# Substitutions in a nanobody directed against an antibiotic biosynthesis monooxygenase

The target was an antibiotic biosynthesis monooxygenase from Alphaproteobacteria.

Target sequence: MALLHTAHLRVREEAIEPFRVRLLRHAATSLEREEGCHRFDFSQERSDPTLFLLIEVYADDEALRIHRESAHYLAFRADVQDWVVERHWWFWNDCAPAPQNASGDGVSKEHSGSRIGS

Starting nanobody, numbered sequentially along the chain: DVQLQASGGGSVQAGGSLRLSCVASQNISSLDLMGWYRQVPGSQRERVALIHATVTNYAGSVEGRFTISRDNAKNSIYLQMNNLKPEDSAVYYCRADGTRYYWGQGTQVTVSS

This is the structural model for those sequences.
């Protein structure tokens, strides 16, 4: 079952552009190297360019584990570690039953990590 | 807030070993990236080693000599430092990245020739 992961990353003002460039490379690397990474998009908040939204879709929990345990993931985290000042992240399950032929999965605001199964 | 307490520093002769420990005040399962930095007076802190899950990253100057490890049951990370050199003398800090970023108090490592 597909796993949706979202994150909010806030960066230092001076790091906006180098972070954006590095994140673009990380997204491309993830899509290129990981069979189970189906989507990796990001956006900046409309009135606050220090705030980034990441939207990632993985084939299943194993695909997410492969991503987070990869050398390229740790390289990304290391490269941006001093630029990022705050991180929030969530894991989302599909609603049951899943809509057939519907556009896109819904994104929930609820934190998914510790409440999976509720 | 997460509080990090580093320990295990001390004085040792070149070629010796030390093991640093960093204990977190709460469950480190919510802290996904942890690591060690070091600093000599008048210089910037430099990354020494990072760990996320089982994946590790080392500065080139310590690779092959230092080993970072993580024990979630003890809310701790460790730095095993072998074949120590005088240039490894520094204050060592642990760092944890979760929702926010946390630094521990330093522990002094002094390597004499």
């Amino acid at each position: 079952m597909a796993l949706l992961h979202t994150a909010h990353l806030r960066v230092r003002e001076e790091a906006i552009e180098p972070f954006r460039v590095r994140l673009l490379r990380h997204a491309a690397t993830s899509l290129e190297r990981e069979e189970g990474c189906h989507r990796f998009d990001f956006s900046q908040e409309r009135s606050d360019p220090t705030l980034f939204l990441l939207i990632e879709v993985y084939a299943d929990d194993e695909a997410l584990r492969i991503h987070r345990e990869s050398a390229h993931y740790l390289a990304f985290r290391a490269d941006v570690q001093d630029w990022v000042v705050e991180r929030h992240w969530w894991f989302w399950n599909d609603c049951a039953p899943a809509p057939q032929n519907a556009s896109g999965d819904g994104v929930s605001k609820e934190h998914s990590g510790s409440r999976i199964g509720s | 807030d997460v509080q990090l307490q580093a320990s295990g520093g001390g004085s040792v002769q070149a070629g010796g070993s030390l093991r640093l420990s960093c204990v977190a005040s709460q469950n480190i399962s919510s802290l996904d990236l942890m690591g060690w930095y070091r600093q000599v007076p008048g210089s910037q802190r430099e990354r020494v080693a990072l760990i996320h899950a089982t994946v590790t990253n080392y500065a080139g100057s310590v690779e092959g000599r230092f080993t970072i490890s993580r024990d979630n049951a003890k809310n701790s990370i460790y730095l095993q430092m072998n074949n120590l050199k005088p240039e490894d003398s520094a204050v060592y800090y642990c760092r944890a990245d979760g929702t926010r970023y946390y630094w521990g108090q330093g522990t002094q490592v002094t390597v004499s020739s």

All structures and binding effects described here were computed, and none should be taken as an experimental measurement.

## Loop contacts around target E69 and W89

The first variant combined T54M and G98Y, and for binding to the target the pair was predicted to be detrimental. In CDR2, T54 had grazed target E69, whereas methionine made no stable contact. In CDR3, G98 had lain at the margin of target R87 and W89, and tyrosine packed against W89. This added aromatic contact did not explain the decline, and the starting design remained the incumbent.

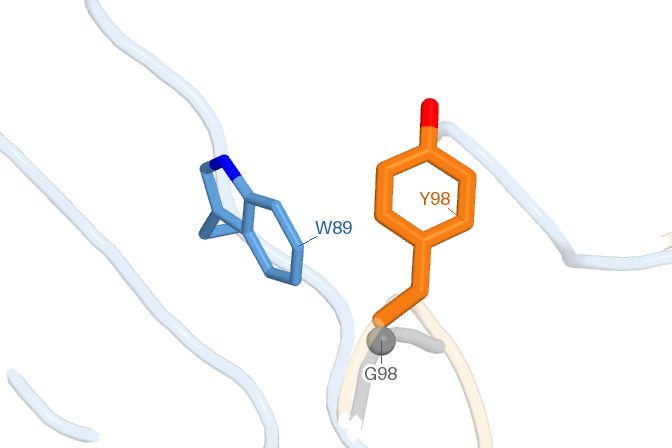
G98Y beside target W89, with the old side chain gray, the new one orange and target residues blue. These views use one predicted model apiece and draw its polar contacts as dashes; the text counts only contacts that most of the models share.

Taken on its own, A53E appeared binding-neutral in the model and was not retained. The CDR2 alanine had packed against target E69, and glutamate brought a like charge close to it. New packing of binder D32 on target W89 and binder Y37 on target Q81 may have offset any repulsion.

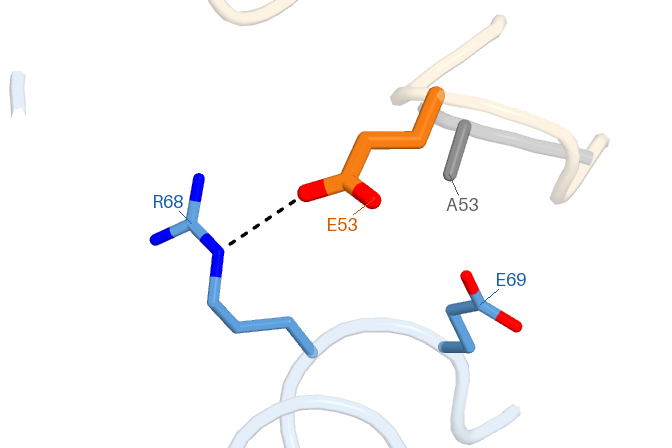
A53E with target R68 and E69.

For the variant carrying D32N and N57D, the interface was predicted to bind far worse. D32 in CDR1 had formed salt bridges with target R68, R77 and R87, while N57 in CDR2 had rested on target L74. The variant could not be placed reliably. Removing the charge from an arginine cluster and adding one beside a leucine were both plausible causes.

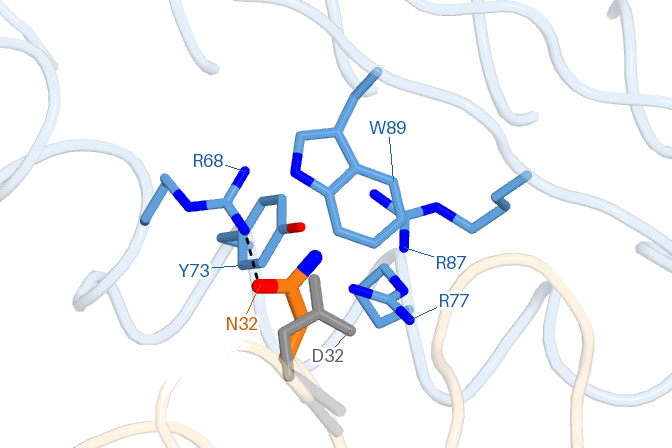
D32N with target R68, Y73, R77, R87 and W89.

## The target helices and adjoining strand

The affinity predicted for H52L showed a large improvement over the incumbent. The CDR2 histidine had packed on target R68 and Y73 and hydrogen-bonded to the R68 backbone. Leucine instead lay against target Y73 and L74, suggesting that this hydrophobic helical surface suited an aliphatic side chain better than a polar ring. Binder Y101 also gained a hydrogen bond to target R12 while leaving target V84. This variant became the incumbent.

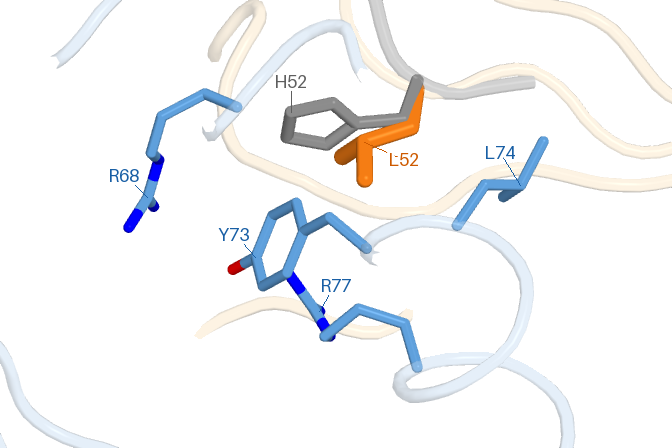
H52L with target R68, Y73, L74 and R77.

As a result of R95I, predicted affinity decreased sharply. The CDR3 arginine had packed along target Q81, hydrogen-bonded to its backbone and formed a salt bridge with target D82. Isoleucine, shorter and uncharged, only brushed Q81. Neighboring contacts rearranged, and a new salt bridge from binder D97 to target R77 apparently did not compensate.

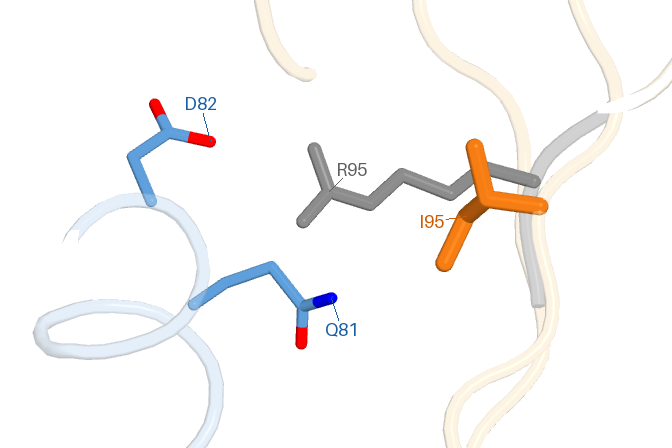
R95I with target Q81 and D82.

Together, D97Y and Y101W greatly weakened modelled binding to the target. In CDR3, D97 had hydrogen-bonded to target Q81 and, through its backbone, to target R77, while Y101 had bonded to target R12 and packed on V85. No dependable binding geometry emerged. Either larger ring might have crowded the loop.

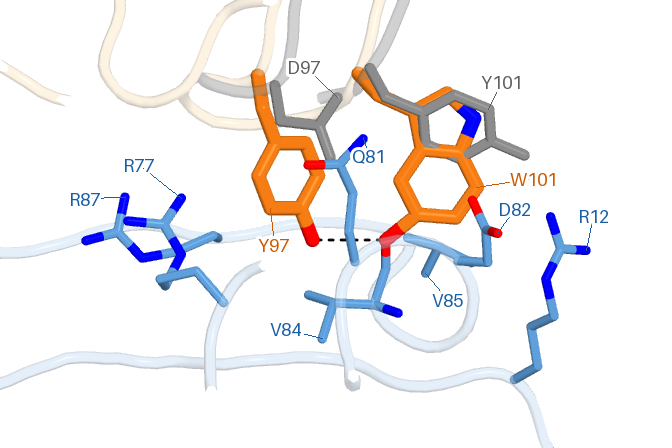
Y101W and D97Y with target R12, R77, Q81, D82, V84, V85 and R87.

For binding to the target, R100S was predicted to be detrimental. This CDR3 arginine had both packed against target E86 and formed a salt bridge with it. Serine, probably too short to reach the glutamate, merely skimmed target V85, and the bond from binder Y101 to target R12 disappeared.

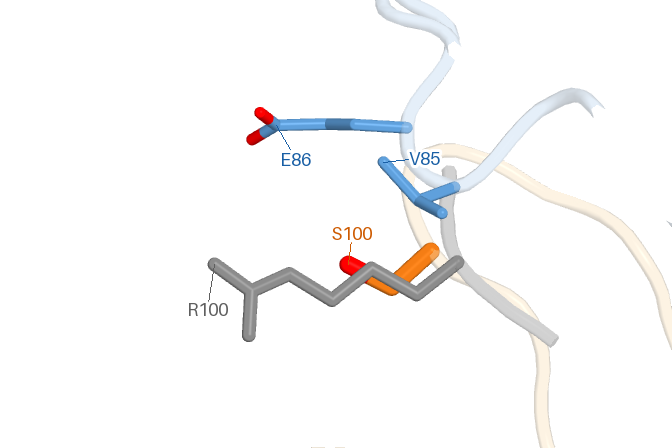
R100S with target V85 and E86.

On its own, L52F appeared to disfavor binding strongly in the model. Leucine had covered target Y73 and L74, but phenylalanine contacted R68 and Y73, as the original histidine had. Since both rings missed L74, shape seemed to matter here as well as hydrophobicity.

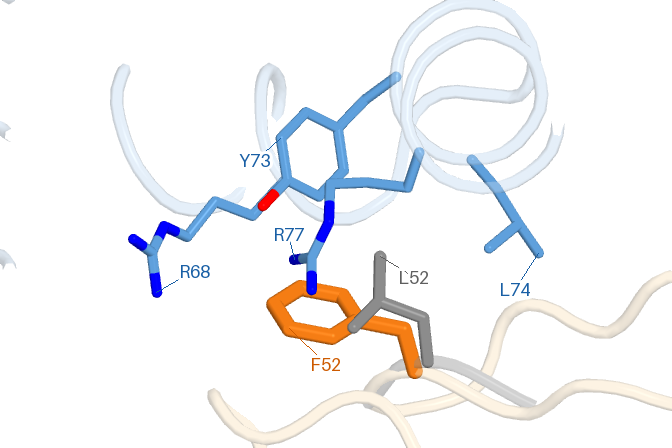
L52F with target R68, Y73, L74 and R77.

The V55G variant was predicted to bind far worse. The CDR2 valine had packed against target E69 and L74, and with glycine the complex could not be modelled with confidence. Removing the side chain presumably cost that packing and may also have loosened the loop.

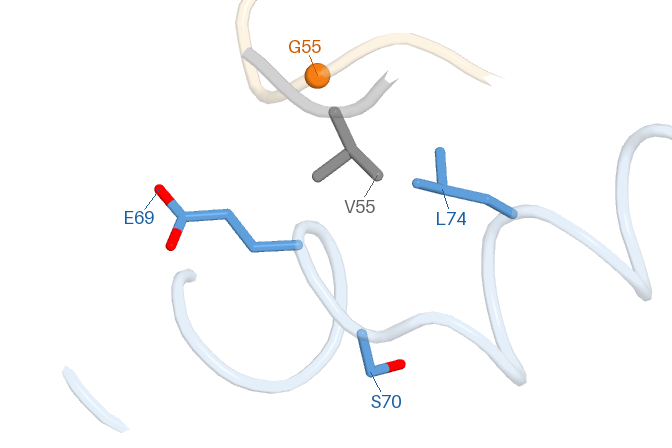
V55G with target E69, S70 and L74.

For L33V with R95T, predicted affinity declined from that of the incumbent. In CDR1, L33 had packed on target R77 and Q81, whereas valine contacted L74 and R77. Threonine at 95 kept none of the arginine's contacts with target Q81 and D82. This echoed R95I, although the decline was smaller and the two substitutions could not be separated.

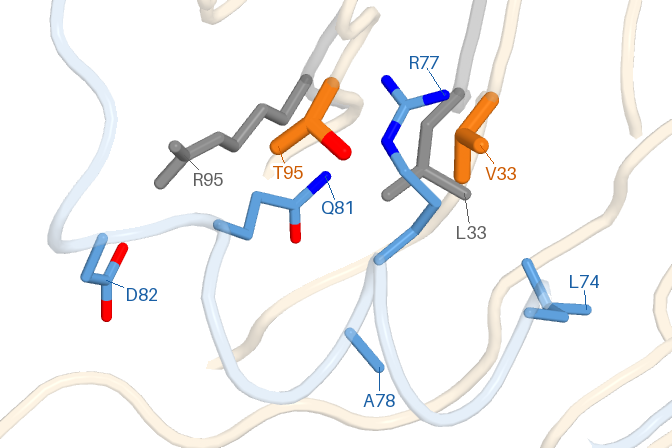
L33V and R95T with target L74, R77, A78, Q81 and D82.

## CDR3 and the segment from target R77 to W89

As a result of R100Y and Y101H, predicted affinity increased. Tyrosine at 100 still packed on target E86, with a hydrogen bond replacing the salt bridge, which suggested that reach mattered more than positive charge. Histidine at 101 exchanged the contacts with target R12 and V85 for a hydrogen bond to the target V84 backbone, and binder L52 gained packing on target R77. Neither substitution could be credited alone, and both passed into the new incumbent.

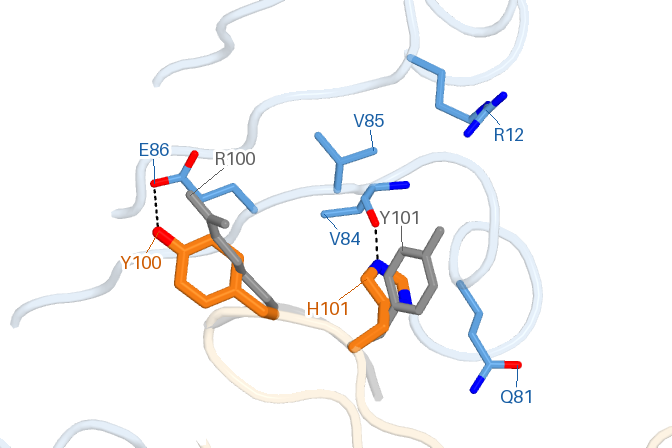
Y101H and R100Y with target R12, Q81, V84, V85 and E86.

L52M with H101F greatly weakened predicted binding. Methionine preserved the leucine's contacts with target Y73, L74 and R77. Phenylalanine packed on target V84, V85 and E86 but could not make the histidine's hydrogen bond. The nanobody also shifted, with its L31 losing target R68, R77 and W89 and its D32 gaining salt bridges to R77 and R87. The loss could not be assigned to either substitution.

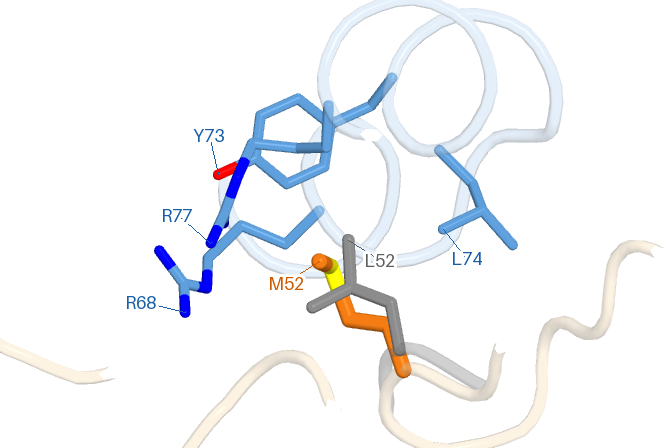
L52M with target R68, Y73, L74 and R77.

For binding to the target, S29W with D97M was predicted to be highly detrimental. S29 in CDR1 had scarcely reached target S114, and tryptophan found no consistent partner. Methionine at 97 kept the backbone bond to target R77 and the packing on Q81, but lost the hydrogen bond to Q81, a possible cause of the decline. The nanobody again shifted, trading its L31 contacts for salt bridges from its D32 to the three target arginines.

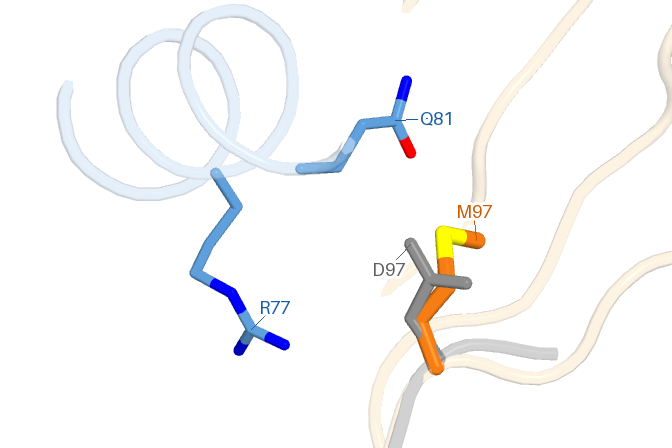
D97M with target R77 and Q81.

## CDR2 and the surface from target E69 to L74

Taken together, A53E and V55T appeared to favor binding in the model. A53 had only grazed target E69, whereas the backbone of E53 hydrogen-bonded to it. Threonine at 55 gave up the valine's contact with target L74 but kept the packing on E69 and added hydrogen bonds to its side chain and backbone. Similar in shape to valine but bearing a hydroxyl, threonine plausibly suited this acidic site. A53E alone had been neutral, though in an earlier background, so the gain was not firmly attributable to V55T.

Binder L31 contacts again gave way to D32 salt bridges, so that exchange did not itself distinguish gains from losses. Both substitutions were carried into the new incumbent.

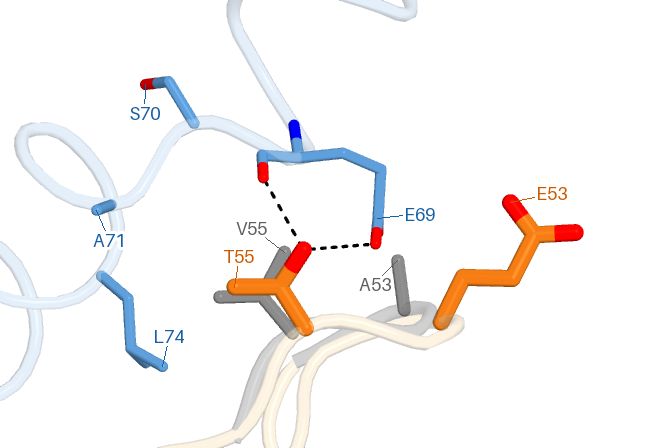
V55T and A53E with target E69, S70, A71 and L74.

With L50Q and L52S, the interface was predicted to bind far worse, and no reliable placement was found. L50 in CDR2 had packed on target L74 and A78, and L52 on target E69, Y73 and L74. Two polar replacements probably left this largely hydrophobic patch poorly covered.

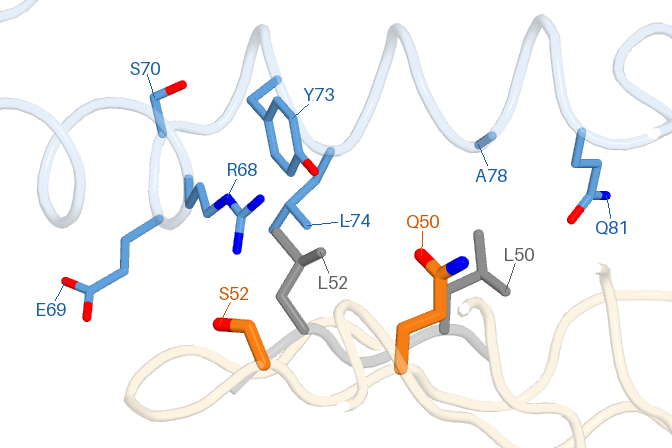
L52S and L50Q with target R68, E69, S70, Y73, L74, A78 and Q81.

Predicted affinity for S30G with L52F fell below that of the incumbent. Position 30 in CDR1 only skimmed target W89 with either residue. Phenylalanine again contacted target R68 and Y73 while missing L74, and the backbones of binder E53 and T54 lost their bonds to target E69. Although E53 gained a salt bridge to target R68, D32 lost its own. The earlier result for L52F alone made it the likelier cause.

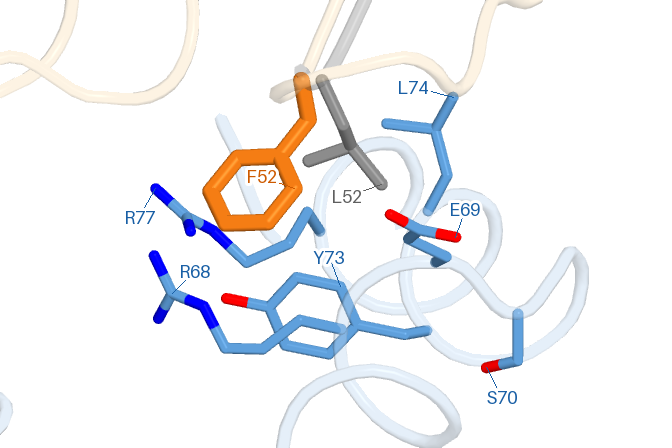
L52F with target R68, E69, S70, Y73, L74 and R77.

As a result of L33T and L52D, predicted affinity decreased steeply, leaving no trustworthy model of the complex. L33 had packed on target R77, and L52 on target E69, Y73 and L74. Aspartate would have placed a charge against hydrophobic residues and near a glutamate, while threonine offered less packing surface than leucine.

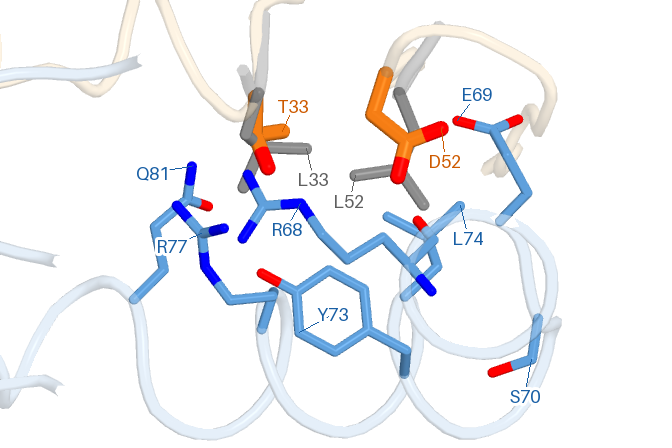
L52D and L33T, laid onto the earlier design's pose, with target R68, E69, S70, Y73, L74, R77 and Q81.

## Requirements of the target surface

The best design overall carried H52L, A53E, V55T, R100Y and Y101H. It was predicted to bind far better than the starting nanobody, with a confidently modelled interface.

Final sequence: DVQLQASGGGSVQAGGSLRLSCVASQNISSLDLMGWYRQVPGSQRERVALILETTTNYAGSVEGRFTISRDNAKNSIYLQMNNLKPEDSAVYYCRADGTYHYWGQGTQVTVSS

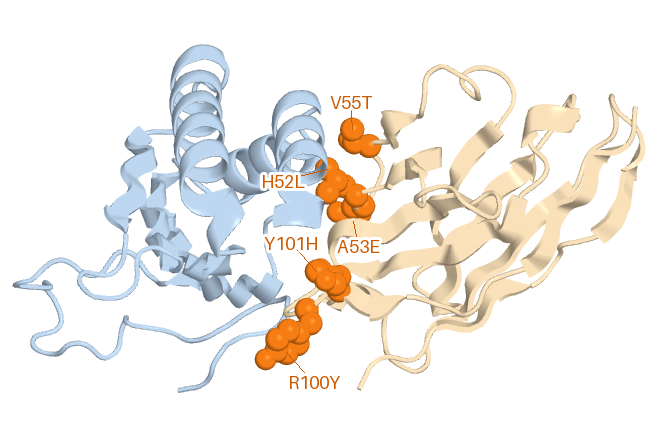
The final complex, with the target pale blue, the binder pale orange and side chains differing from the start as orange spheres.

The predictions favored aliphatic cover over target Y73, L74 and A78, supplied by binder L50 and L52, with leucine at 52 the best-supported choice. Around this patch they favored polar complementarity: an acid at binder 32 for target R68, R77 and R87, threonines at 54 and 55 bonding to target E69, arginine at 95 for target Q81 and D82, and aspartate at 97 for Q81. Along the target strand, where binder T99 paired with the R87 backbone, they favored a side chain at 100 long enough to reach E86. Tyrosine served there alongside histidine at 101, although the histidine kept no clear contact in the final model.

The predictions disfavored rings at binder 52, short uncharged residues at 95, glycine at 55 and serine at 100. Less certainly, because the substitutions came in pairs, they also argued against polar replacements for the leucines at 33, 50 and 52, removal of the acids at 32 and 97, and bulky residues at marginal positions such as 29 and 98.